Scientist: How does a nanobody hold on to an exposed beta strand, where backbone groups need hydrogen-bond partners and greasy side chains alternate with charged ones? That is the problem posed by this antibiotic biosynthesis monooxygenase from unclassified Gammaproteobacteria.

The target sequence is: MTVVLEGYIRVPPNEIKTLRYKLQAHIEQTLDEESCLAFEVTQDDHDPGVFHVFEKFVDEEAFNAHQARIKVSEWGAVSKNVIRFYCKRREA

The starting nanobody is: QVQLVESGGGSVQAGGSLRLSCAASGSTSSISVMGWFRQAPGKEREGVAALAISKGFTYYADSVKGRFTVSLDNAKNTVYLQMNSLKPEDTALYYCAAQPDDDDETIFDPDDAYWGQGTQVTVSA

Structure prediction before any mutation:
Amino acid sequence: MTVVLEGYIRVPPNEIKTLRYKLQAHIEQTLDEESCLAFEVTQDDHDPGVFHVFEKFVDEEAFNAHQARIKVSEWGAVSKNVIRFYCKRREA
Amino acid sequence: QVQLVESGGGSVQAGGSLRLSCAASGSTSSISVMGWFRQAPGKEREGVAALAISKGFTYYADSVKGRFTVSLDNAKNTVYLQMNSLKPEDTALYYCAAQPDDDDETIFDPDDAYWGQGTQVTVSA
């Protein structure tokens, strides 16, 4: 069962410039994970602080490992004021 | 314990609108996210829209963005799904779901949620 997350993040207005660069590094690092099948992030056309996110992992264990890695990563440290809203689902 | 009761389903022609309601009762103070899912015959259940209750943030599936709006009436513990510009592809059994507090508030996981019985939406060409 693959795990899919779909949703968005909201970056505080005063952090947008800095976090865009950190987010790009986070995307590249996540795509280097063999268990990550997709990791897509798109800035909203109308609200520059909103980024739409689609993530796909091979299974629940891969997803949980990714979440644990984020907690100790640079992205995790600098993004603690970022608001996240995802819907999780499982696909065959 | 949380009980969810959906209403507002029905039949409509393509291009029409419907408004679904989901009334929550019971231990509602423990709910962090409410959402709408749908399942068409022979298809997997898919997420449609969700709302984080305390922060008011919303999520929409790409297939419904710009057409559907989720909202909350805190006074009635009721979440709504306004469905505009309906298409035959929107035909499905629509379920309300509620996520308990003891999960990560930023991720809605339907396997941990409370579920309603569903309300049928049928869109004819």

Colleague: All structures and outcomes here are computed predictions, untested by experiment. Numbering runs sequentially along each chain, without an antibody scheme. At the start, the nanobody's CDR3 pairs with the target strand at Tyr86 and Lys88, while CDR1 and CDR2 gather around target Phe85.

Scientist: Take K55Y. The nanobody's Lys55, in CDR2, has no steady target contact. Would this variant be predicted to beat the starting design?

Colleague: Probably not; it would fall short. No reliable bound structure emerges, and with no established contact to lose, the cause is unclear.

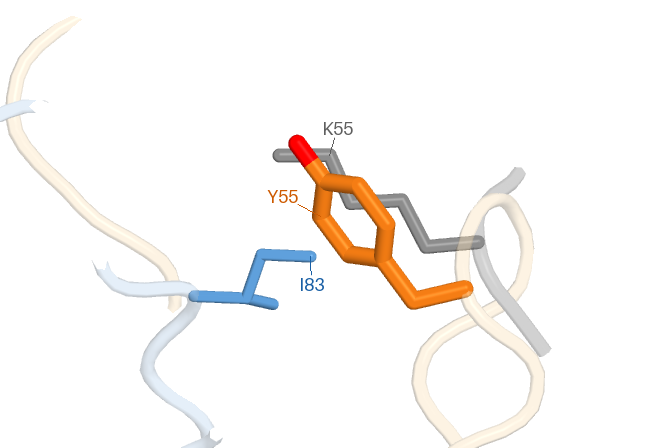
K55Y beside target Ile83, with the old side chain gray, the new one orange and target residues blue. These views use one predicted model apiece and draw its polar contacts as dashes; the text follows the consensus of the predictions, so the two can differ.

Scientist: In A52I+F108Y+D109Q, CDR2's Ala52 lies against target Phe85. In CDR3, Phe108 touches target Cys87 and pairs its backbone with Tyr86 and Lys88, and Asp109 forms salt bridges with target Lys88 and Arg90. What happens to predicted binding?

Colleague: It likely drops sharply, and the binding geometry becomes uncertain. Added bulk or the lost charge could be responsible, but the three mutations cannot be separated.

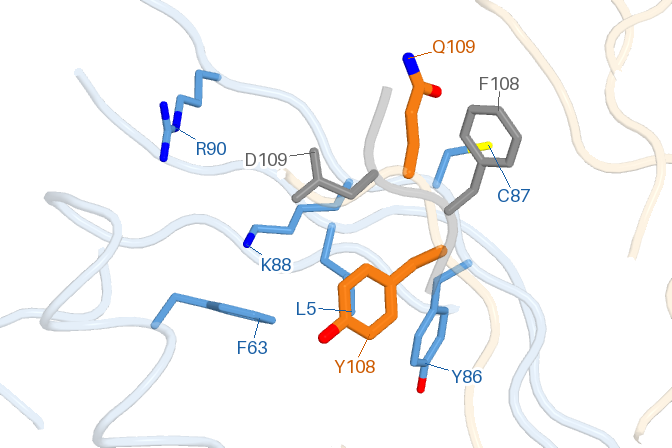
F108Y and D109Q near target Tyr86, Cys87, Lys88 and Arg90.

Scientist: V33T+F57L+D109P replaces that aspartate along with CDR1's Val33, which touches target Phe85, and CDR2's Phe57, which covers target Ile83 and Phe85. Which way does modelled binding move?

Colleague: Downward, with no dependable placement on the target. Threonine adds polarity, leucine removes a ring, and proline lacks both the charge and a backbone NH. Any of these might contribute.

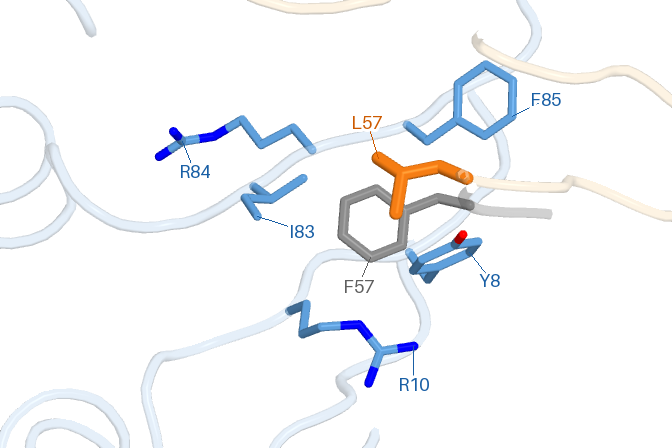
F57L near target Tyr8, Arg10, Ile83 and Phe85.

Scientist: D109S alone changes the residue bridging target Lys88 and Arg90. Is the prediction stronger or weaker than for the running best, still the starting design?

Colleague: Much weaker, and the complex is poorly defined. Serine can hydrogen-bond but is neutral, which suggests that this positive patch needs a countercharge.

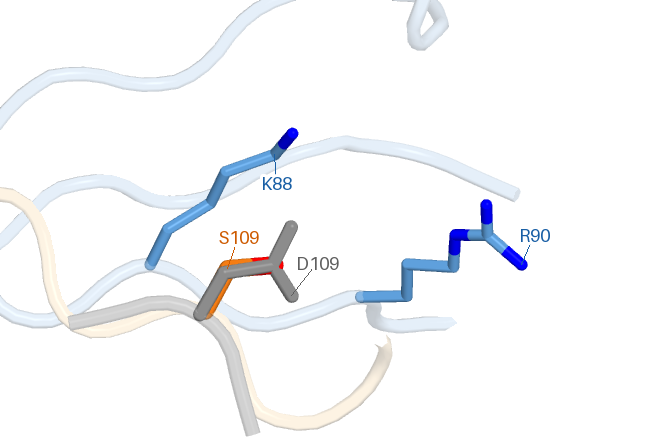
D109S beside target Lys88 and Arg90.

Scientist: Consider Y59H+D104Y+T106I. CDR2's Tyr59 rests on target Glu6, Gly7, Phe85 and Cys87. In CDR3, Asp104 has no regular partner, while Thr106 touches target Arg84 and pairs with Tyr86's backbone. Would this strengthen the predicted grip?

Colleague: Yes, and it becomes the running best. The new Tyr104 and Ile106 both make backbone hydrogen bonds to target Arg84, and Ile106 keeps the Tyr86 pairing while touching Phe85. His59 retains the tyrosine's contacts except Cys87. Tyrosine and isoleucine favor strand conformations, so longer pairing is a plausible reason, though no single mutation can take credit.

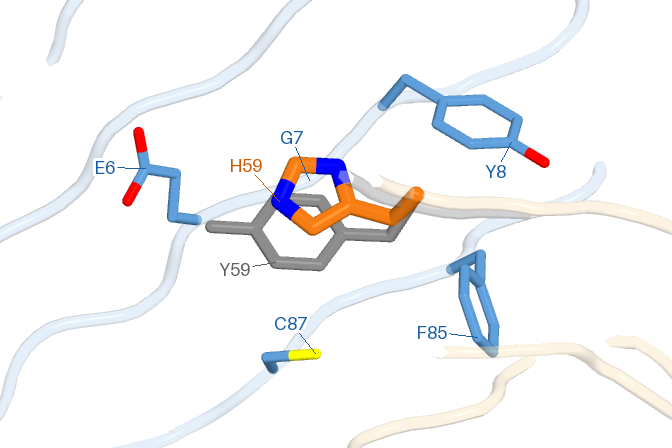
Y59H near target Glu6, Gly7, Tyr8, Phe85 and Cys87.

Scientist: A52I by itself enlarges the alanine facing target Phe85. Is this variant expected to bind worse?

Colleague: Yes, worse. Ile52 still touches Phe85, but the nanobody's Thr58 loses its backbone hydrogen bond to target Tyr8, and His59 leaves target Glu6. The extra bulk may prop CDR2 away from the surface.

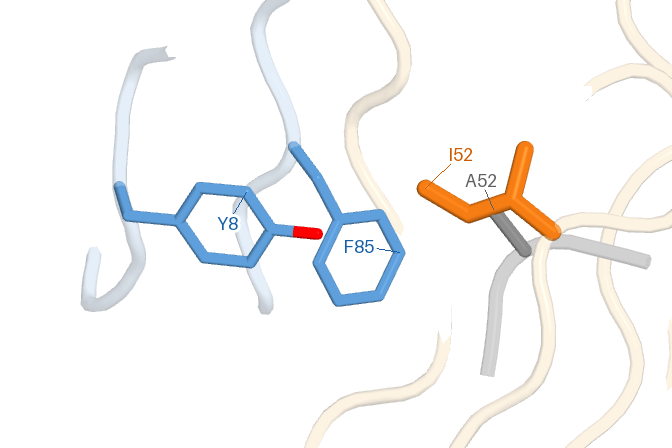
A52I beside target Tyr8 and Phe85.

Scientist: D109E keeps the charge. Asp109 still bridges target Lys88 and Arg90, with the target's like-charged Glu60 nearby. Would it be predicted to beat the running best?

Colleague: Probably not; it falls far short, without a credible docked arrangement. Charge alone seems insufficient. An extra methylene may move the carboxylate out of register with its partners, or toward Glu60.

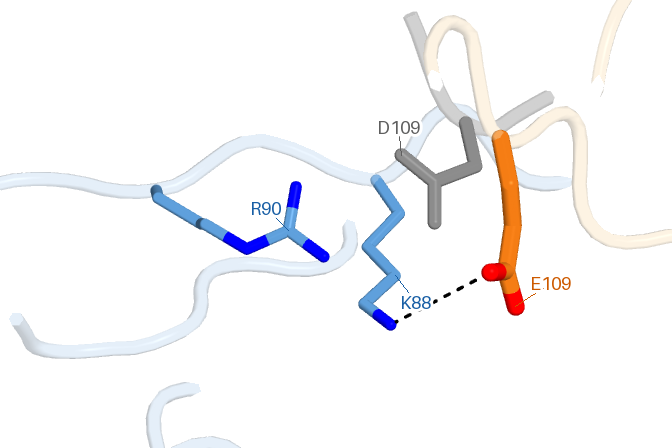
D109E next to target Lys88 and Arg90.

Scientist: V33W puts a large ring where the valine meets target Phe85. What happens to computed binding?

Colleague: It likely goes down. Trp33 finds no lasting contact, and the nanobody's Thr58 and His59 lose their links to target Tyr8 and Glu6. A52I causes the same losses, suggesting little spare room around Phe85.

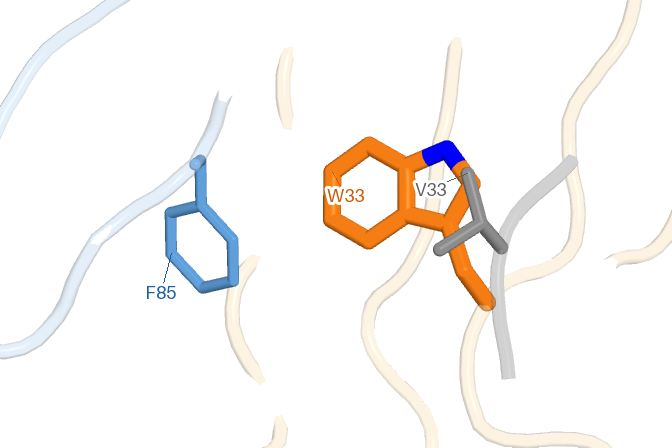
V33W beside target Phe85.

Scientist: H59Y+Y104D+D112Y reverts His59, lying on target Glu6, Gly7 and Phe85, and Tyr104, paired with target Arg84. It also replaces CDR3's Asp112, which has no consistent contact. In which direction does predicted binding go?

Colleague: Steeply downward, and the nanobody has no trustworthy position. Undoing the pairing at 104 may matter, but so may the other reversion or the new tyrosine at 112.

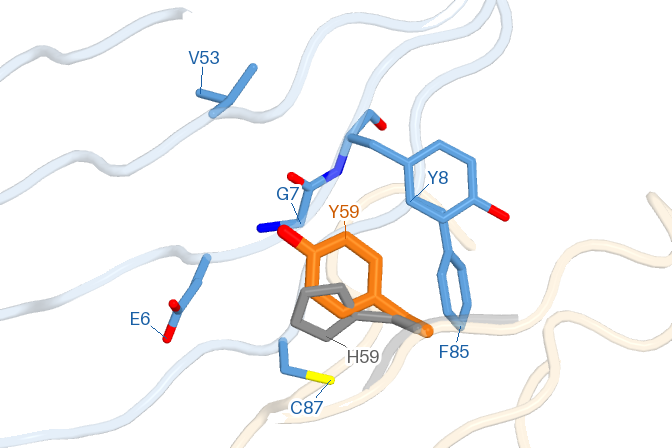
H59Y, with the variant overlaid on the earlier design's pose, near target Glu6, Gly7, Phe85 and Cys87.

Scientist: D109S comes up again, now alongside the longer strand pairing, with Asp109 still engaging target Lys88 and Arg90. Is it a stronger or weaker binder in the prediction?

Colleague: A far weaker one, again with no convincing complex. The added backbone bonds apparently cannot compensate for the missing salt bridges.

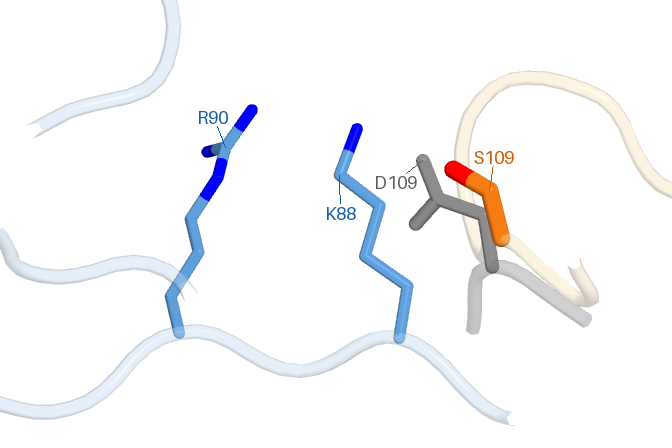
D109S with target Lys88 and Arg90.

Scientist: P100E+D103P removes one CDR3 proline and introduces another. Neither Pro100 nor Asp103 steadily touches the target. Would that tighten the modelled grip?

Colleague: Yes, greatly, making this the running best. Glu100 has no stable contact and Pro103 only grazes target Ile83. The nanobody's Phe57 gains contact with target Phe85, while its Ala50 leaves Phe85 and its Glu105 loses a hydrogen bond to target Gln67. Those contacts hardly explain the gain. Moving the proline may favor the loop's bound shape, but that is conjecture.

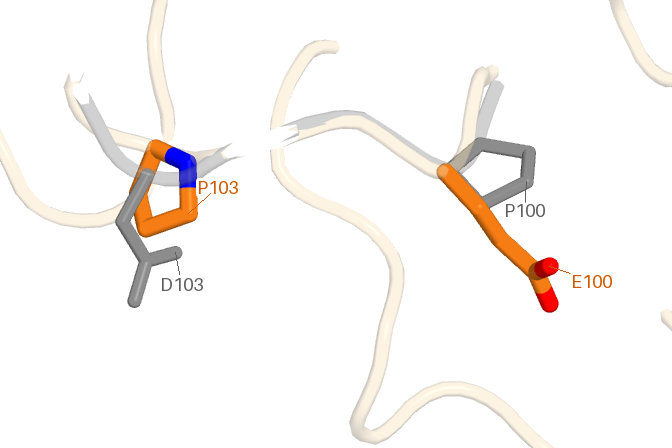
D103P and P100E, with no target residue close enough to be drawn.

Scientist: I107V trims one carbon from CDR3's Ile107, which nestles against target Leu5, Tyr86 and Lys88. Is it expected to bind worse?

Colleague: Yes, much worse. Val107 keeps only Lys88. Valine suits strands too, so the likelier problem is that it is too short to fill this hydrophobic recess.

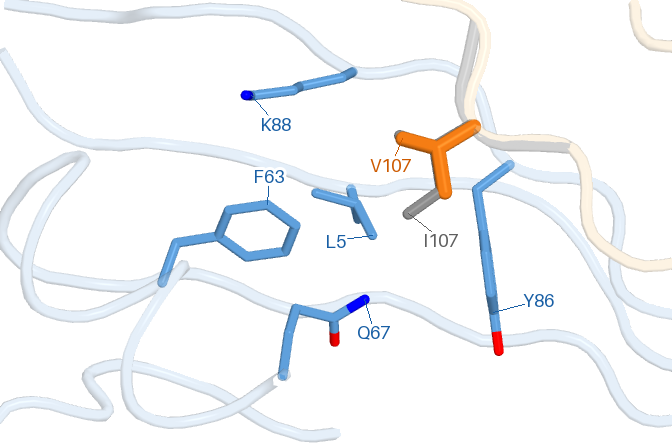
I107V among target Leu5, Phe63, Gln67, Tyr86 and Lys88.

Scientist: K55Y returns, with Lys55 now just brushing target Ile83. Would it be predicted to beat the running best?

Colleague: Most likely, yes, and it is carried forward. Tyr55 settles against Ile83, and the nanobody's Glu105 trades simple contact with target Arg84 for a salt bridge. A ring plausibly covers isoleucine better than lysine does. Since this mutation sets back the starting design, its value seems to depend on the intervening changes bringing that contact within reach.

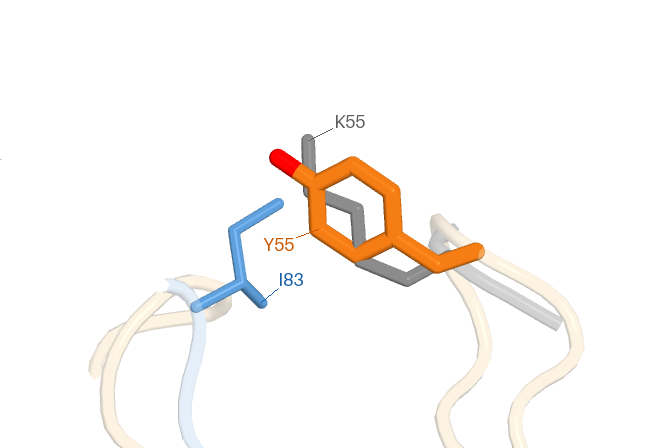
K55Y next to target Ile83.

Scientist: In F57K+D111E, Phe57 now spans target Tyr8, Arg10, Ile83 and Phe85, and CDR3's Asp111 forms a salt bridge with target Arg90. What happens to predicted binding?

Colleague: It likely falls. Lys57 keeps Tyr8 and Phe85 but loses Ile83 and puts positive charge near Arg10. Glu111 touches Arg90 without the salt bridge. Either could account for the decline.

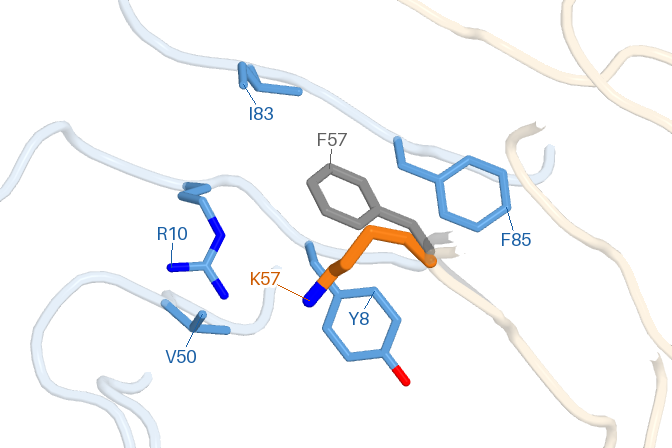
F57K near target Tyr8, Arg10, Ile83 and Phe85.

Scientist: I107L keeps the size but moves the branch. Ile107 currently contacts target Tyr86 and Lys88. Which way does computed binding shift?

Colleague: Downward. Leu107 reaches target Leu5 and Phe63 and keeps Lys88, but gives up Tyr86, and the nanobody's Val33 comes off target Phe85. Together with valine's result, this suggests that both isoleucine's length and its branching matter.

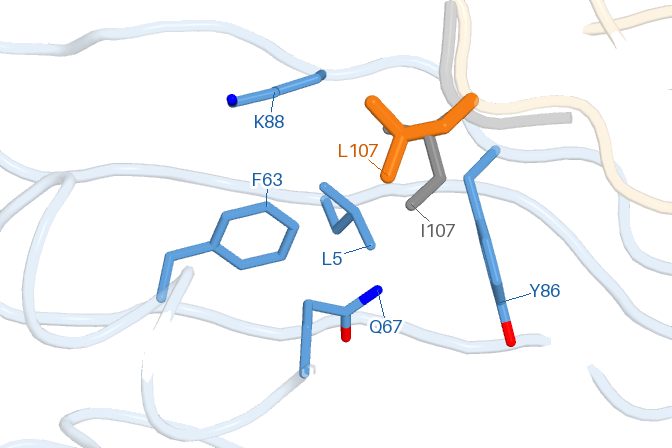
I107L among target Leu5, Phe63, Gln67, Tyr86 and Lys88.

Scientist: E105V+I106T+F108L changes Glu105, salt-bridged to target Arg84; Ile106, paired with target Arg84 and Tyr86 and touching Phe85; and Phe108, paired with target Tyr86 and Lys88 and touching Cys87. Is the predicted binder stronger or weaker?

Colleague: Far weaker, with no well-defined bound position. Losing a charge and shrinking two hydrophobic side chains may unsettle the paired strand, though their separate effects are unknown.

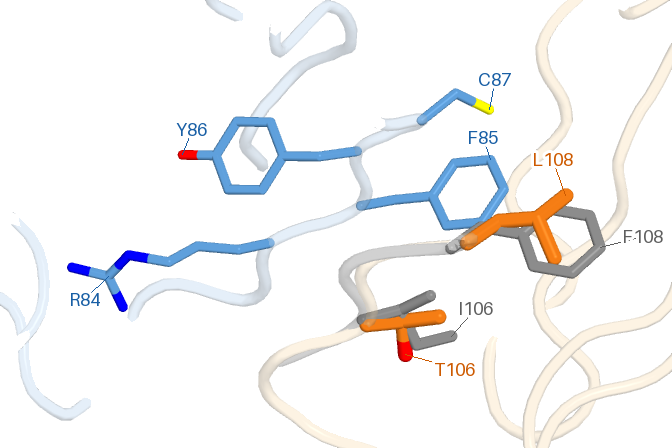
F108L and I106T along target Arg84, Phe85, Tyr86 and Cys87.

Scientist: Which design comes out best overall?

Colleague: The one carrying K55Y+Y59H+P100E+D103P+D104Y+T106I. It is predicted to bind far better than the start, and its interface is modelled with confidence.

Its sequence is: QVQLVESGGGSVQAGGSLRLSCAASGSTSSISVMGWFRQAPGKEREGVAALAISYGFTHYADSVKGRFTVSLDNAKNTVYLQMNSLKPEDTALYYCAAQEDDPYEIIFDPDDAYWGQGTQVTVSA

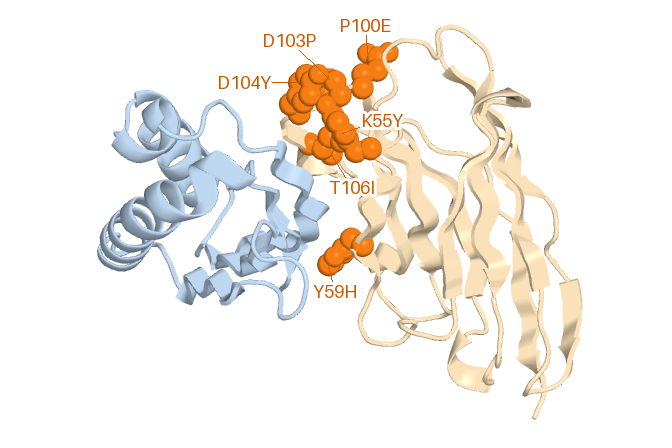
The final complex, with the target pale blue, the nanobody pale orange and side chains that differ from the start as orange spheres.

Scientist: So what does this target want from a binder?

Colleague: The predictions favor a CDR3 that pairs with the target's backbone at Arg84, Tyr86 and Lys88, through the nanobody's Tyr104, Ile106 and Phe108. They favor isoleucine at 107 over valine or leucine, and aspartate at 109, facing target Lys88 and Arg90, over serine or glutamate. The nanobody's Glu105 and Asp111 add salt bridges to target Arg84 and Arg90, though neither is tested alone. Glu100 and Pro103 are favored as a pair, as is His59 within its trio of mutations.

Around target Phe85, they favor small side chains at nanobody positions 33 and 52, leaving Thr58 able to hydrogen-bond to target Tyr8. Rings at 55 and 57 cover target Ile83, with the tyrosine at 55 favored only in the later design. They argue against crowding Phe85, neutralizing or lengthening Asp109, and, less certainly, placing positive charge near target Arg10.